The target is indole-3-glycerol-phosphate synthase from Archaeoglobi, an enzyme of tryptophan biosynthesis. Its site is formed mostly by loops, with some strand and helix residues, and mixes charged side chains with hydrophobic patches.

Target sequence: MDFGFVDSLKGASKRGKNAVIAEVKVRSPIHGDLLRGRRIEDILMAYEKAGAAAISYITAEQFSGNFETLKKIVGHTDLPVLRKDFIRSREEVERTAEVEAAALLLIARHLKERTAEMVDFCYDHGIEPLVEVHHAEDLVYAENARAVLINNRDIDRMERDGGSLDVTAKIAEKIRAFKVSGSGIGSVEDLLFVLQYVDAALIGTAFMMAENTEGFVRQFVEARR

Starting minibinder, 63 residues: ELTEEEKKLFKEMLEEMFKKFPDVKTKEELEELYEDMMEKYPDNRELVEEAYEEFLDIVLMDP

Here is the predicted structure of the unmutated complex.
Amino acid sequence: MDFGFVDSLKGASKRGKNAVIAEVKVRSPIHGDLLRGRRIEDILMAYEKAGAAAISYITAEQFSGNFETLKKIVGHTDLPVLRKDFIRSREEVERTAEVEAAALLLIARHLKERTAEMVDFCYDHGIEPLVEVHHAEDLVYAENARAVLINNRDIDRMERDGGSLDVTAKIAEKIRAFKVSGSGIGSVEDLLFVLQYVDAALIGTAFMMAENTEGFVRQFVEARR
Amino acid sequence: ELTEEEKKLFKEMLEEMFKKFPDVKTKEELEELYEDMMEKYPDNRELVEEAYEEFLDIVLMDP
């Protein structure tokens, strides 16, 4: 069954838990090696035991990702899996559907006017698109999307203290769809701030860096407002 | 479409930008990084543009 990515996140909220998308990230050009000799299977188990409602995996080679590992992740977990990559073609949507990933990132600033057709193509193939925006102006491209990711990194306003969770607050009121906040969420305090405005949070680096993965993720999932 | 030499150079440009990025704290410093890359590779400006765009995409996907 192609159980919805959004439905899993809503389910966590209905159970009184925070809807967390936990990201598996092997390495990052910015942060280096994040896996640190651990097995991906053990990270997935920790995320699932902690109560994450979905998994995210970056297939882009710049993050040491690859498509074969995505297929293995989908087969190893019962949680819905979001593929993140720089998707520009319908063929990549078809590939994603074939391995039965639940969701696929579409980046509005890349696709622009093509975003709407790519969104429809995802739905036609049983994939839930998650459309990423980081400026309110990107929202014009995401009108047919049922789920939107607000990226808190704003390189046009870059200042010494880095990204700002205020991007979430600023943009979220303009979105009717299911809302996810990503980037810059490193603590329970950060999570609780963004959840005032959005339905779910996507967190990767902070979870991969945690000394006790399961325990740290559980703190996010179970935190109360 | 890129030659093997251009692919190798593209990768070197990306690695250089990521090496410098931890010291980049402001938009002005980011613009300076871009200009430094253009000055270093004057015969490959289009490739620098492509590498810079990919660099930004990566920064945005995983800050």
């Amino acid at each position: 069954m192609d159980f919805g990515f959004v439905d899993s996140l809503k389910g966590a909220s209905k159970r009184g838990k925070n809807a967390v998308i936990a990201e598996v990230k092997v390495r990052s050009p910015i942060h280096g090696d994040l896996l640190r000799g651990r097995r991906i299977e053990d990270i997935l188990m920790a995320y699932e035991k902690a109560g994450a409602a979905a998994i995210s995996y970056i297939t882009a080679e710049q993050f040491s990702g690859n498509f074969e590992t995505l297929k293995k992740i989908v087969g190893h977990t019962d949680l819905p899996v979001l593929r993140k990559d720089f998707i520009r073609s319908r063929e990549e949507v078809e590939r994603t559907a074939e391995v039965e990933a639940a969701a696929l990132l579409l980046i509005a600033r890349h696709l622009k006017e093509r975003t709407a057709e790519m969104v429809d193509f995802c739905y036609d193939h049983g994939i839930e698109p998650l459309v990423e925006v980081h400026h309110a102006e990107d929202l014009v491209y995401a009108e047919n999307a049922r789920a939107v990711l607000i990226n808190n990194r704003d390189i046009d306003r870059m200042e010494r203290d880095g990204g700002s969770l205020d991007v979430t607050a600023k943009i979220a009121e303009k979105i009717r769809a299911f809302k996810v906040s990503g980037s810059g969420i490193g603590s329970v305090e950060d999570l609780l701030f963004v959840l005032q405005y959005v339905d779910a949070a996507l967190i990767g680096t902070a979870f991969m860096m945690a000394e006790n993965t399961e325990g740290f993720v559980r703190q996010f999932v179970e935190a109360r407002r | 479409e890129l030659t093997e030499e251009e692919k190798k150079l593209f990768k070197e440009m990306l690695e250089e930008m990521f090496k410098k990025f931890p010291d980049v704290k402001t938009k002005e410093e980011l613009e300076e990084l871009y200009e430094d890359m253009m000055e270093k590779y004057p015969d490959n400006r289009e490739l620098v543009e492509e590498a810079y765009e990919e660099f930004l995409d990566i920064v945005l996907m995983d800050p």

Every structure and binding effect described here is predicted by computation, not measured.

At the start, the binder's third helix and tail, from E54 to P63, supply most of the interface. Binder F18 and F21, in the first helix, rest against target I30, and binder K27, in the second, meets target D156.

What does D62W do in the binder's tail? It is predicted to be damaging. Binder D62 forms a salt bridge with target K25, hydrogen-bonds to target S28 and lies against target F63. The tryptophan design cannot be placed reliably, plausibly because a bulky, neutral ring cannot replace a small carboxylate.

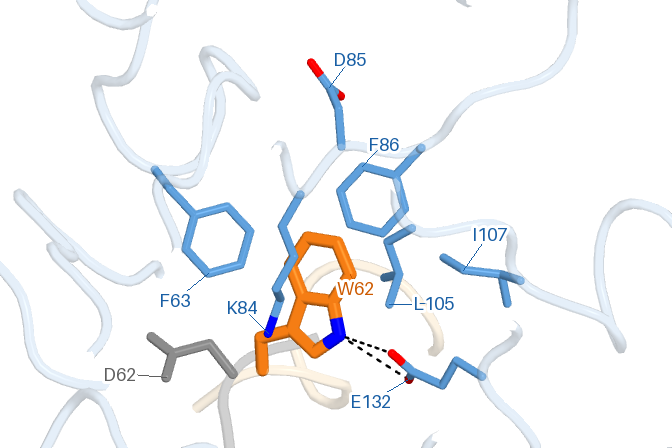
D62W is shown with the old side chain gray, the new one orange, and target residues including F63, K84 and F86 blue. Only one of the repeated predictions is pictured each time, with dashes for its possible hydrogen bonds; some don't hold up in repeat predictions, and the text doesn't count them.

How does E54R/L56K/I58L/M61R, all in the third helix, fare? The prediction is that it is severely damaging, and no dependable binding arrangement emerges. Beforehand, binder E54 hydrogen-bonds to target Q62, binder L56 and I58 meet target I155 and F63 respectively, and binder M61 nestles among target I58, F63, K84, D85 and F86. Arginine may suit that partly hydrophobic, lysine-bearing pocket poorly, but no change is isolated.

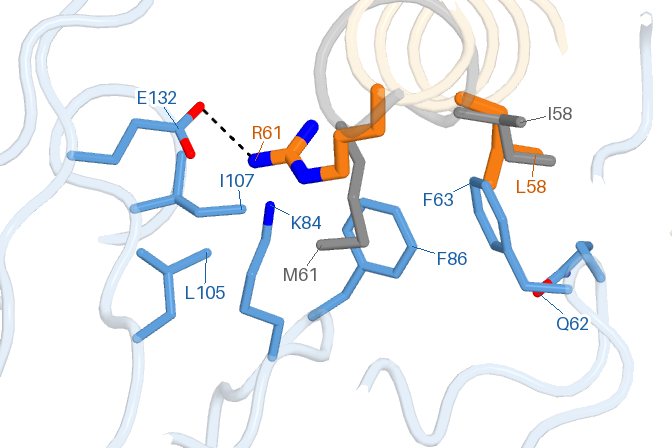
M61R and I58L appear with target Q62, F63, K84 and F86.

What follows from L30P/D57R, in the second and third helices? This pair is predicted to be damaging. Binder R57 still lies against target F86 and H110, but lacks the aspartate's salt bridge to target R109 and hydrogen bond to H110. Binder P30 sits more snugly against target I155 and M158 than leucine does. Charge repulsion, helix strain from proline, or both could be responsible.

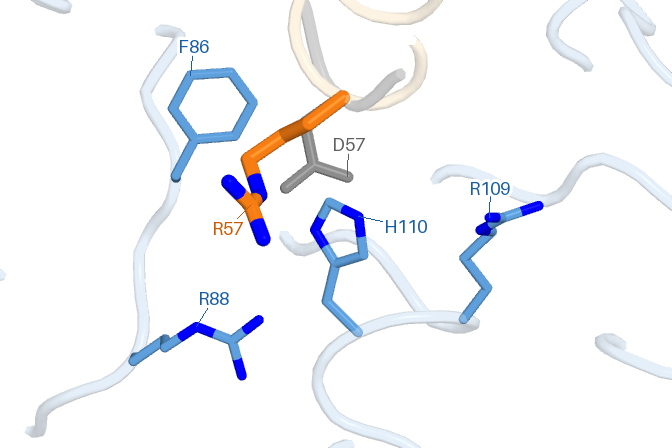
D57R is drawn beside target F86, R109 and H110.

Does K25D/T26D, in the loop after the first helix, matter? It is predicted to be tolerated, with no gain, so the start remains the running best. Binder position 25 trades glancing contact with target M158 and E159 for a brush with target R160, and binder position 26 loses its faint touch on M158. Probably little is at stake in such marginal contacts.

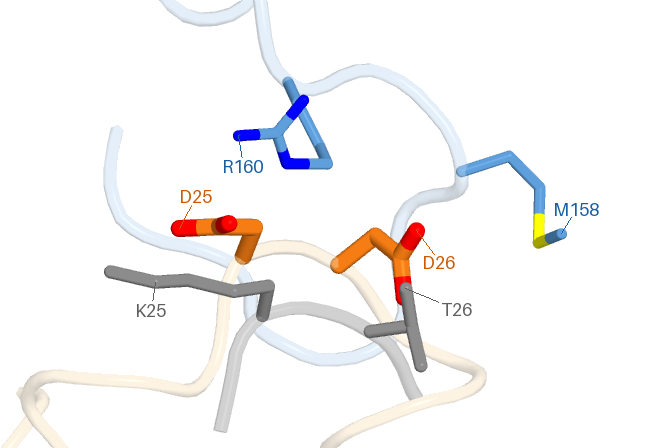
K25D and T26D are shown near target M158 and R160.

What about trimming a second-helix side chain with K27A? This change is predicted to be tolerated too, and is not kept. The lysine leans on target D156, whereas alanine only grazes target residues 155 to 158, suggesting that the long side chain adds little.

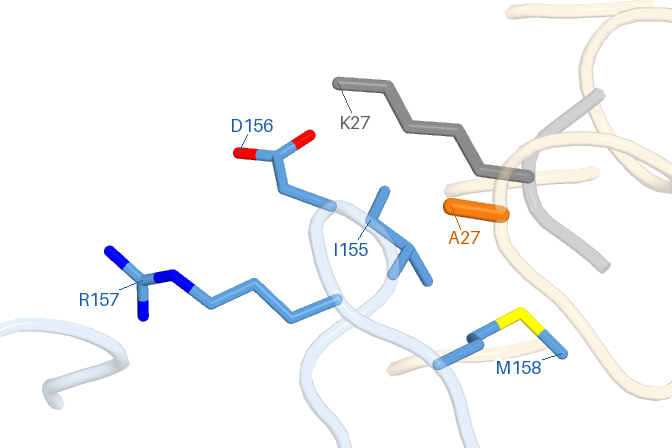
K27A appears alongside target I155, D156, R157 and M158.

How does the third helix respond to L56Y/L60N? The pair is predicted to be advantageous and gives the new running best. Both positions stay against target I155. Binder Y56 adds hydrogen bonds to target R109 and D156, while binder N60 keeps a backbone bond to target N151 and gains a hydrogen bond to the backbone of I155. These polar links may outweigh the loss of some leucine packing and of the salt bridge between binder D57 and target R109, though neither change can be credited alone.

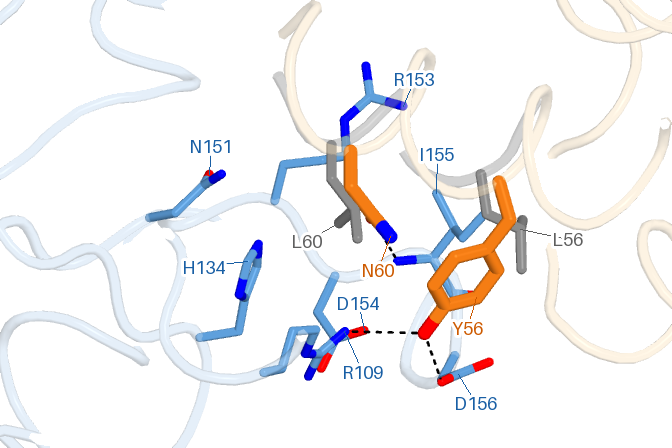
L60N and L56Y are drawn with target R109, N151, I155 and D156.

What happens when F21Y adds a hydroxyl in the first helix? The effect is predicted to be strongly damaging. Binder F21 sits among target I30, I155 and M158, and the tyrosine design has no trustworthy placement. Burying a polar group in that greasy patch is probably costly.

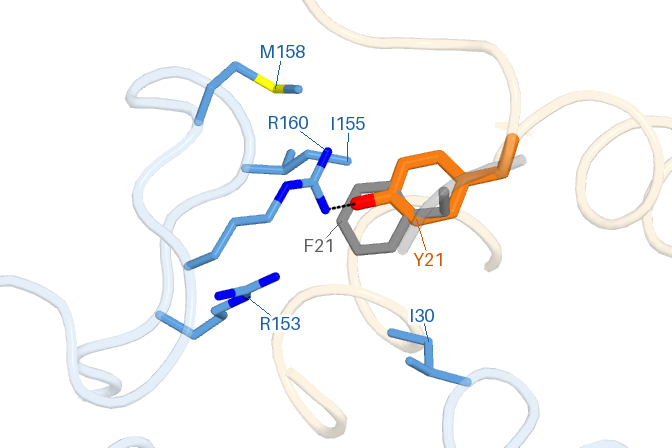
F21Y is shown among target I30, I155 and M158.

And if D62E lengthens the tail's acid? Despite conserving charge, this is predicted to be highly damaging, leaving the complex uncertain. Binder D62 now bonds to the backbone of target I30 as well as to target K25 and S28. An extra methylene may push the carboxylate out of register with these partners.

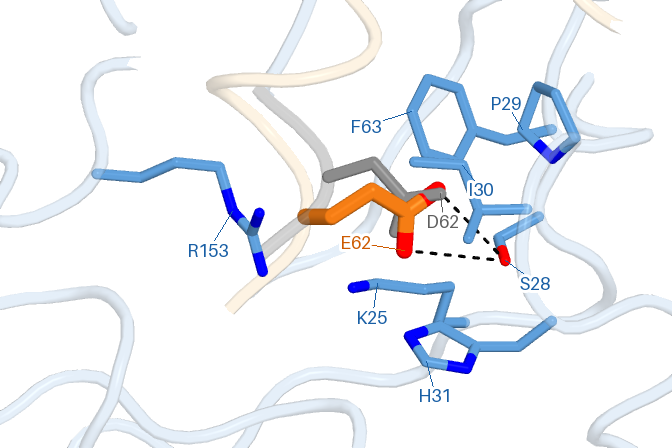
D62E appears with target K25, S28, I30 and F63.

What does P63S do at the binder's tip? Here it is predicted to be damaging. Proline rests on target S183, its backbone bonding to target H31 and T205; serine instead hydrogen-bonds to target K84 and S183. Farther away, binder T26 and E29 lose target R160, and binder K27 loses its backbone bond to target M158. Those losses may outweigh the new bonds.

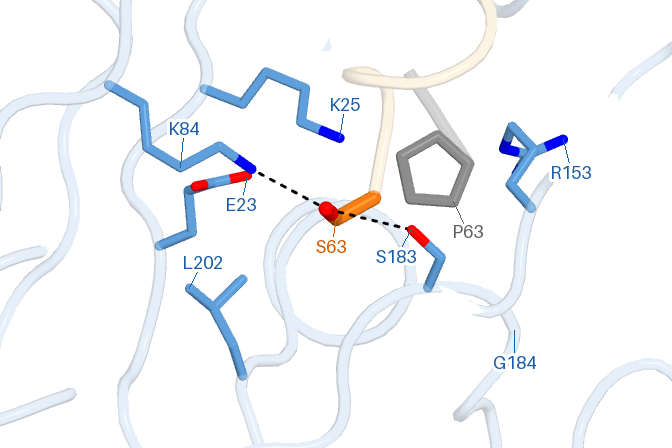
P63S is drawn near target K25, K84 and S183.

How does V24Q/K25Q/M61T/P63I compare? Severely damaging is the prediction, with no reliable model of the complex. The changes disturb both the binder loop facing target M158 and R160 and the end of the chain, where binder M61 meets target F63, D85 and F86. Threonine may be too short for that pocket, but the causes cannot be separated.

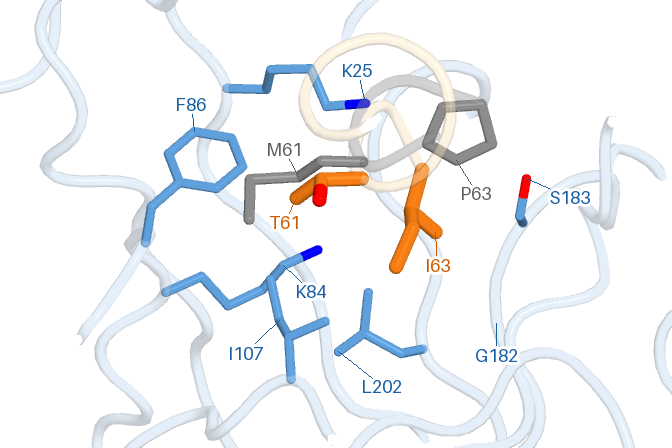
P63I and M61T appear with target K84, F86 and S183.

What is the effect of F18H/K25E/D62P/P63A? It is predicted to be very damaging, and the binder's position is unresolved. Binder F18 had rested on target P29, binder K25 on target R160 and binder P63 on target S183. Removing the binder's D62 carboxylate is a likely contributor, given the other substitutions there.

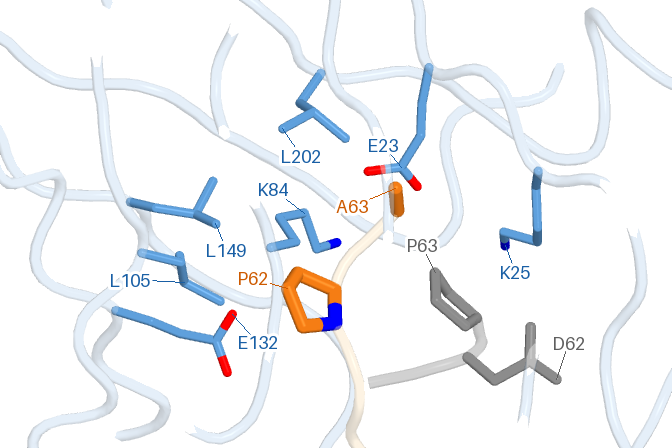
P63A and D62P are overlaid on the earlier design's pose, near target E23, K25, K84 and L202.

What does E54F do in the third helix? On this running best it is predicted to be strongly damaging. A hydrogen bond to target Q62 gives way to ring packing against target Q62 and F86. Meanwhile binder K25 and T26 part from target R160, and the backbone bond from binder K27 to target M158 disappears, suggesting an unfavorable shift of the binder.

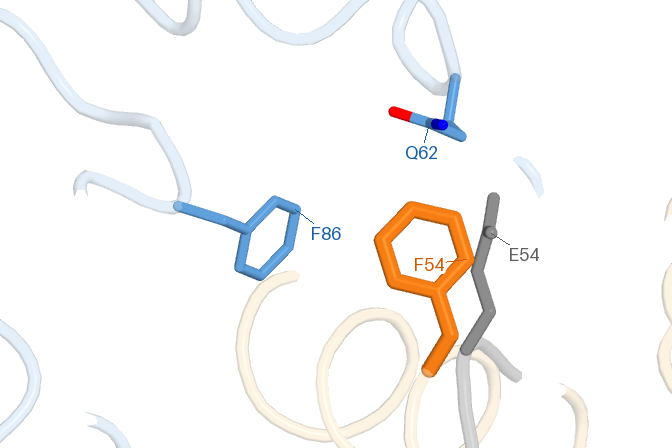
E54F is shown beside target Q62 and F86.

How does the binder's loop take T26L? The change is predicted to be severely damaging. Threonine now lies against target R160, whereas leucine merely skims target M158. Binder F21 and K27 also lose their hold on M158, and binder E29 its salt bridge to R160. The loop may be more sensitive than when T26D was tried, now that it is more closely engaged.

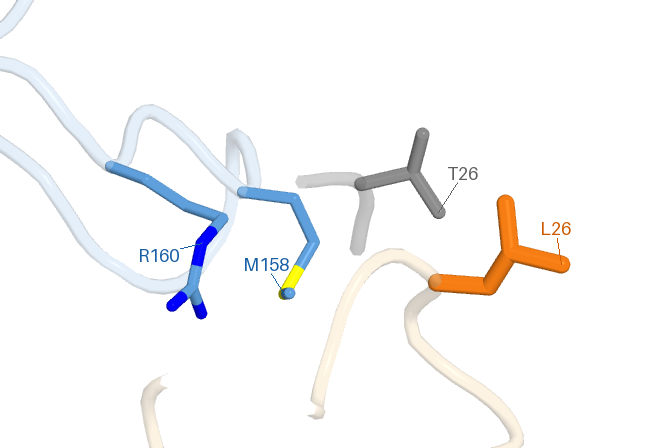
T26L appears with target M158 and R160.

What about a branched side chain, with E54I? It is predicted to be damaging, though less so than E54F. Isoleucine cannot make the glutamate's hydrogen bond and scarcely reaches target Q62, so it seems to offer little in exchange.

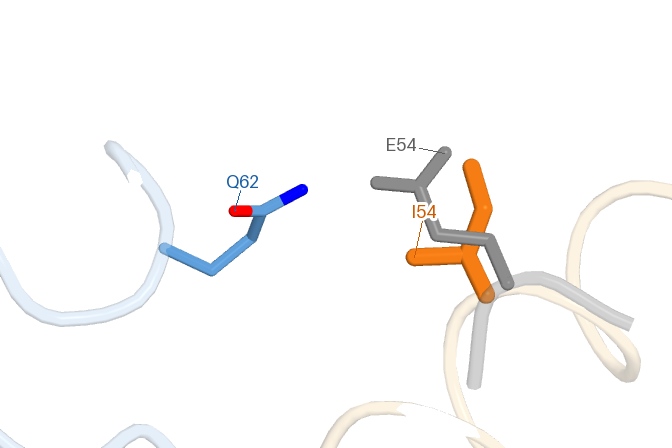
E54I is drawn next to target Q62.

Where does K25E/E54F/Y56K/I58L stand? The combination is predicted to be advantageous, and all four changes enter the running best. Binder E25 gains a salt bridge to target R160, and binder K56 replaces the tyrosine's hydrogen bonds with a salt bridge to target D156. Binder F54 and L58 both lie against target Q62 and F86, with position 58 giving up target P29. Charge pairing may steady the interface enough to accommodate the phenylalanine that fared so poorly alone, but individual contributions are unknown.

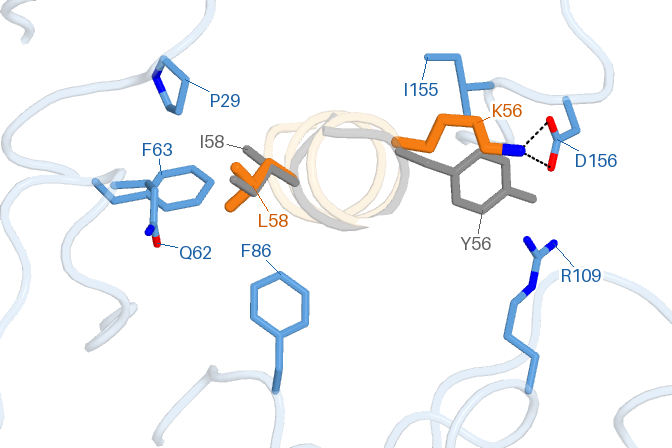
I58L and Y56K are shown with target Q62, F86, I155 and D156.

Does shortening a second-helix acid with E29D make a difference? It is predicted to be tolerated, and the running best keeps glutamate. Aspartate loses the salt bridge to target R160 and finds no lasting partner. Perhaps binder E25 already satisfies that arginine.

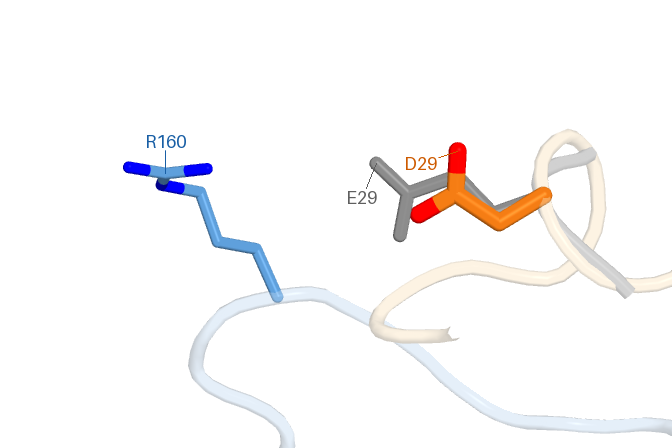
E29D appears near target R160.

What does P63S do on the present running best? This time it is predicted to be advantageous, and it is kept. Proline's packing on target S183 and backbone bonds to target K25 and T205 give way to a hydrogen bond with target K84 and backbone-to-backbone bonds with target G204 and T205. Binder D62 loses its bond to the backbone of target I30, but the contacts with target M158 and R160 survive, which may explain the reversal.

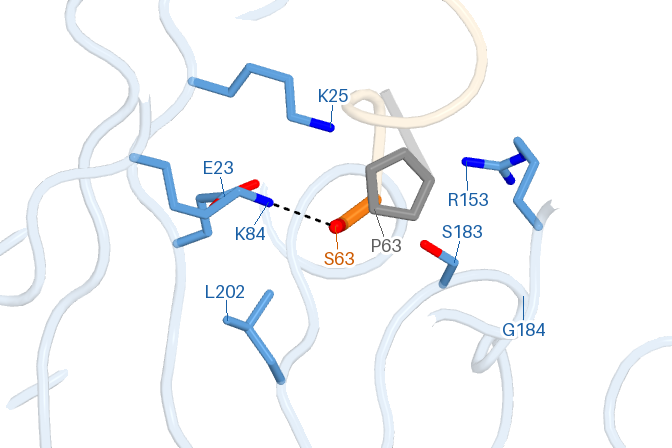
P63S is shown among target K25, K84, S183 and L202.

The overall best design carries K25E/E54F/L56K/I58L/L60N/P63S and is predicted to bind far better than the start, with a confidently modelled interface.

Final sequence: ELTEEEKKLFKEMLEEMFKKFPDVETKEELEELYEDMMEKYPDNRELVEEAYEFFKDLVNMDS

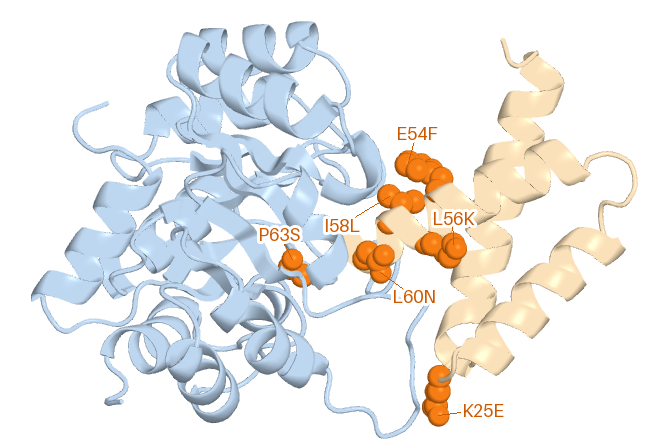
The final complex shows the target in pale blue and the binder in pale orange, with side chains that differ from the start as orange spheres.

The predictions favor a binder with aspartate at 62, facing target K25 and S28, and phenylalanine at 21 against target I30, I155 and M158. Evidence from combined changes also supports methionine at binder position 61 beside target F63 and F86, aspartate at 57 near target H110, asparagine at 60 for the backbone of target I155, and complementary charges at binder 25 and 56 for target R160 and D156. Binder F54 and S63 depend on context, appearing in improved designs only when the hold on target M158 and R160 persists. The predictions disfavor larger side chains at binder 62, a hydroxyl at 21, leucine at 26, and a hydrophobic replacement at 54 made on its own.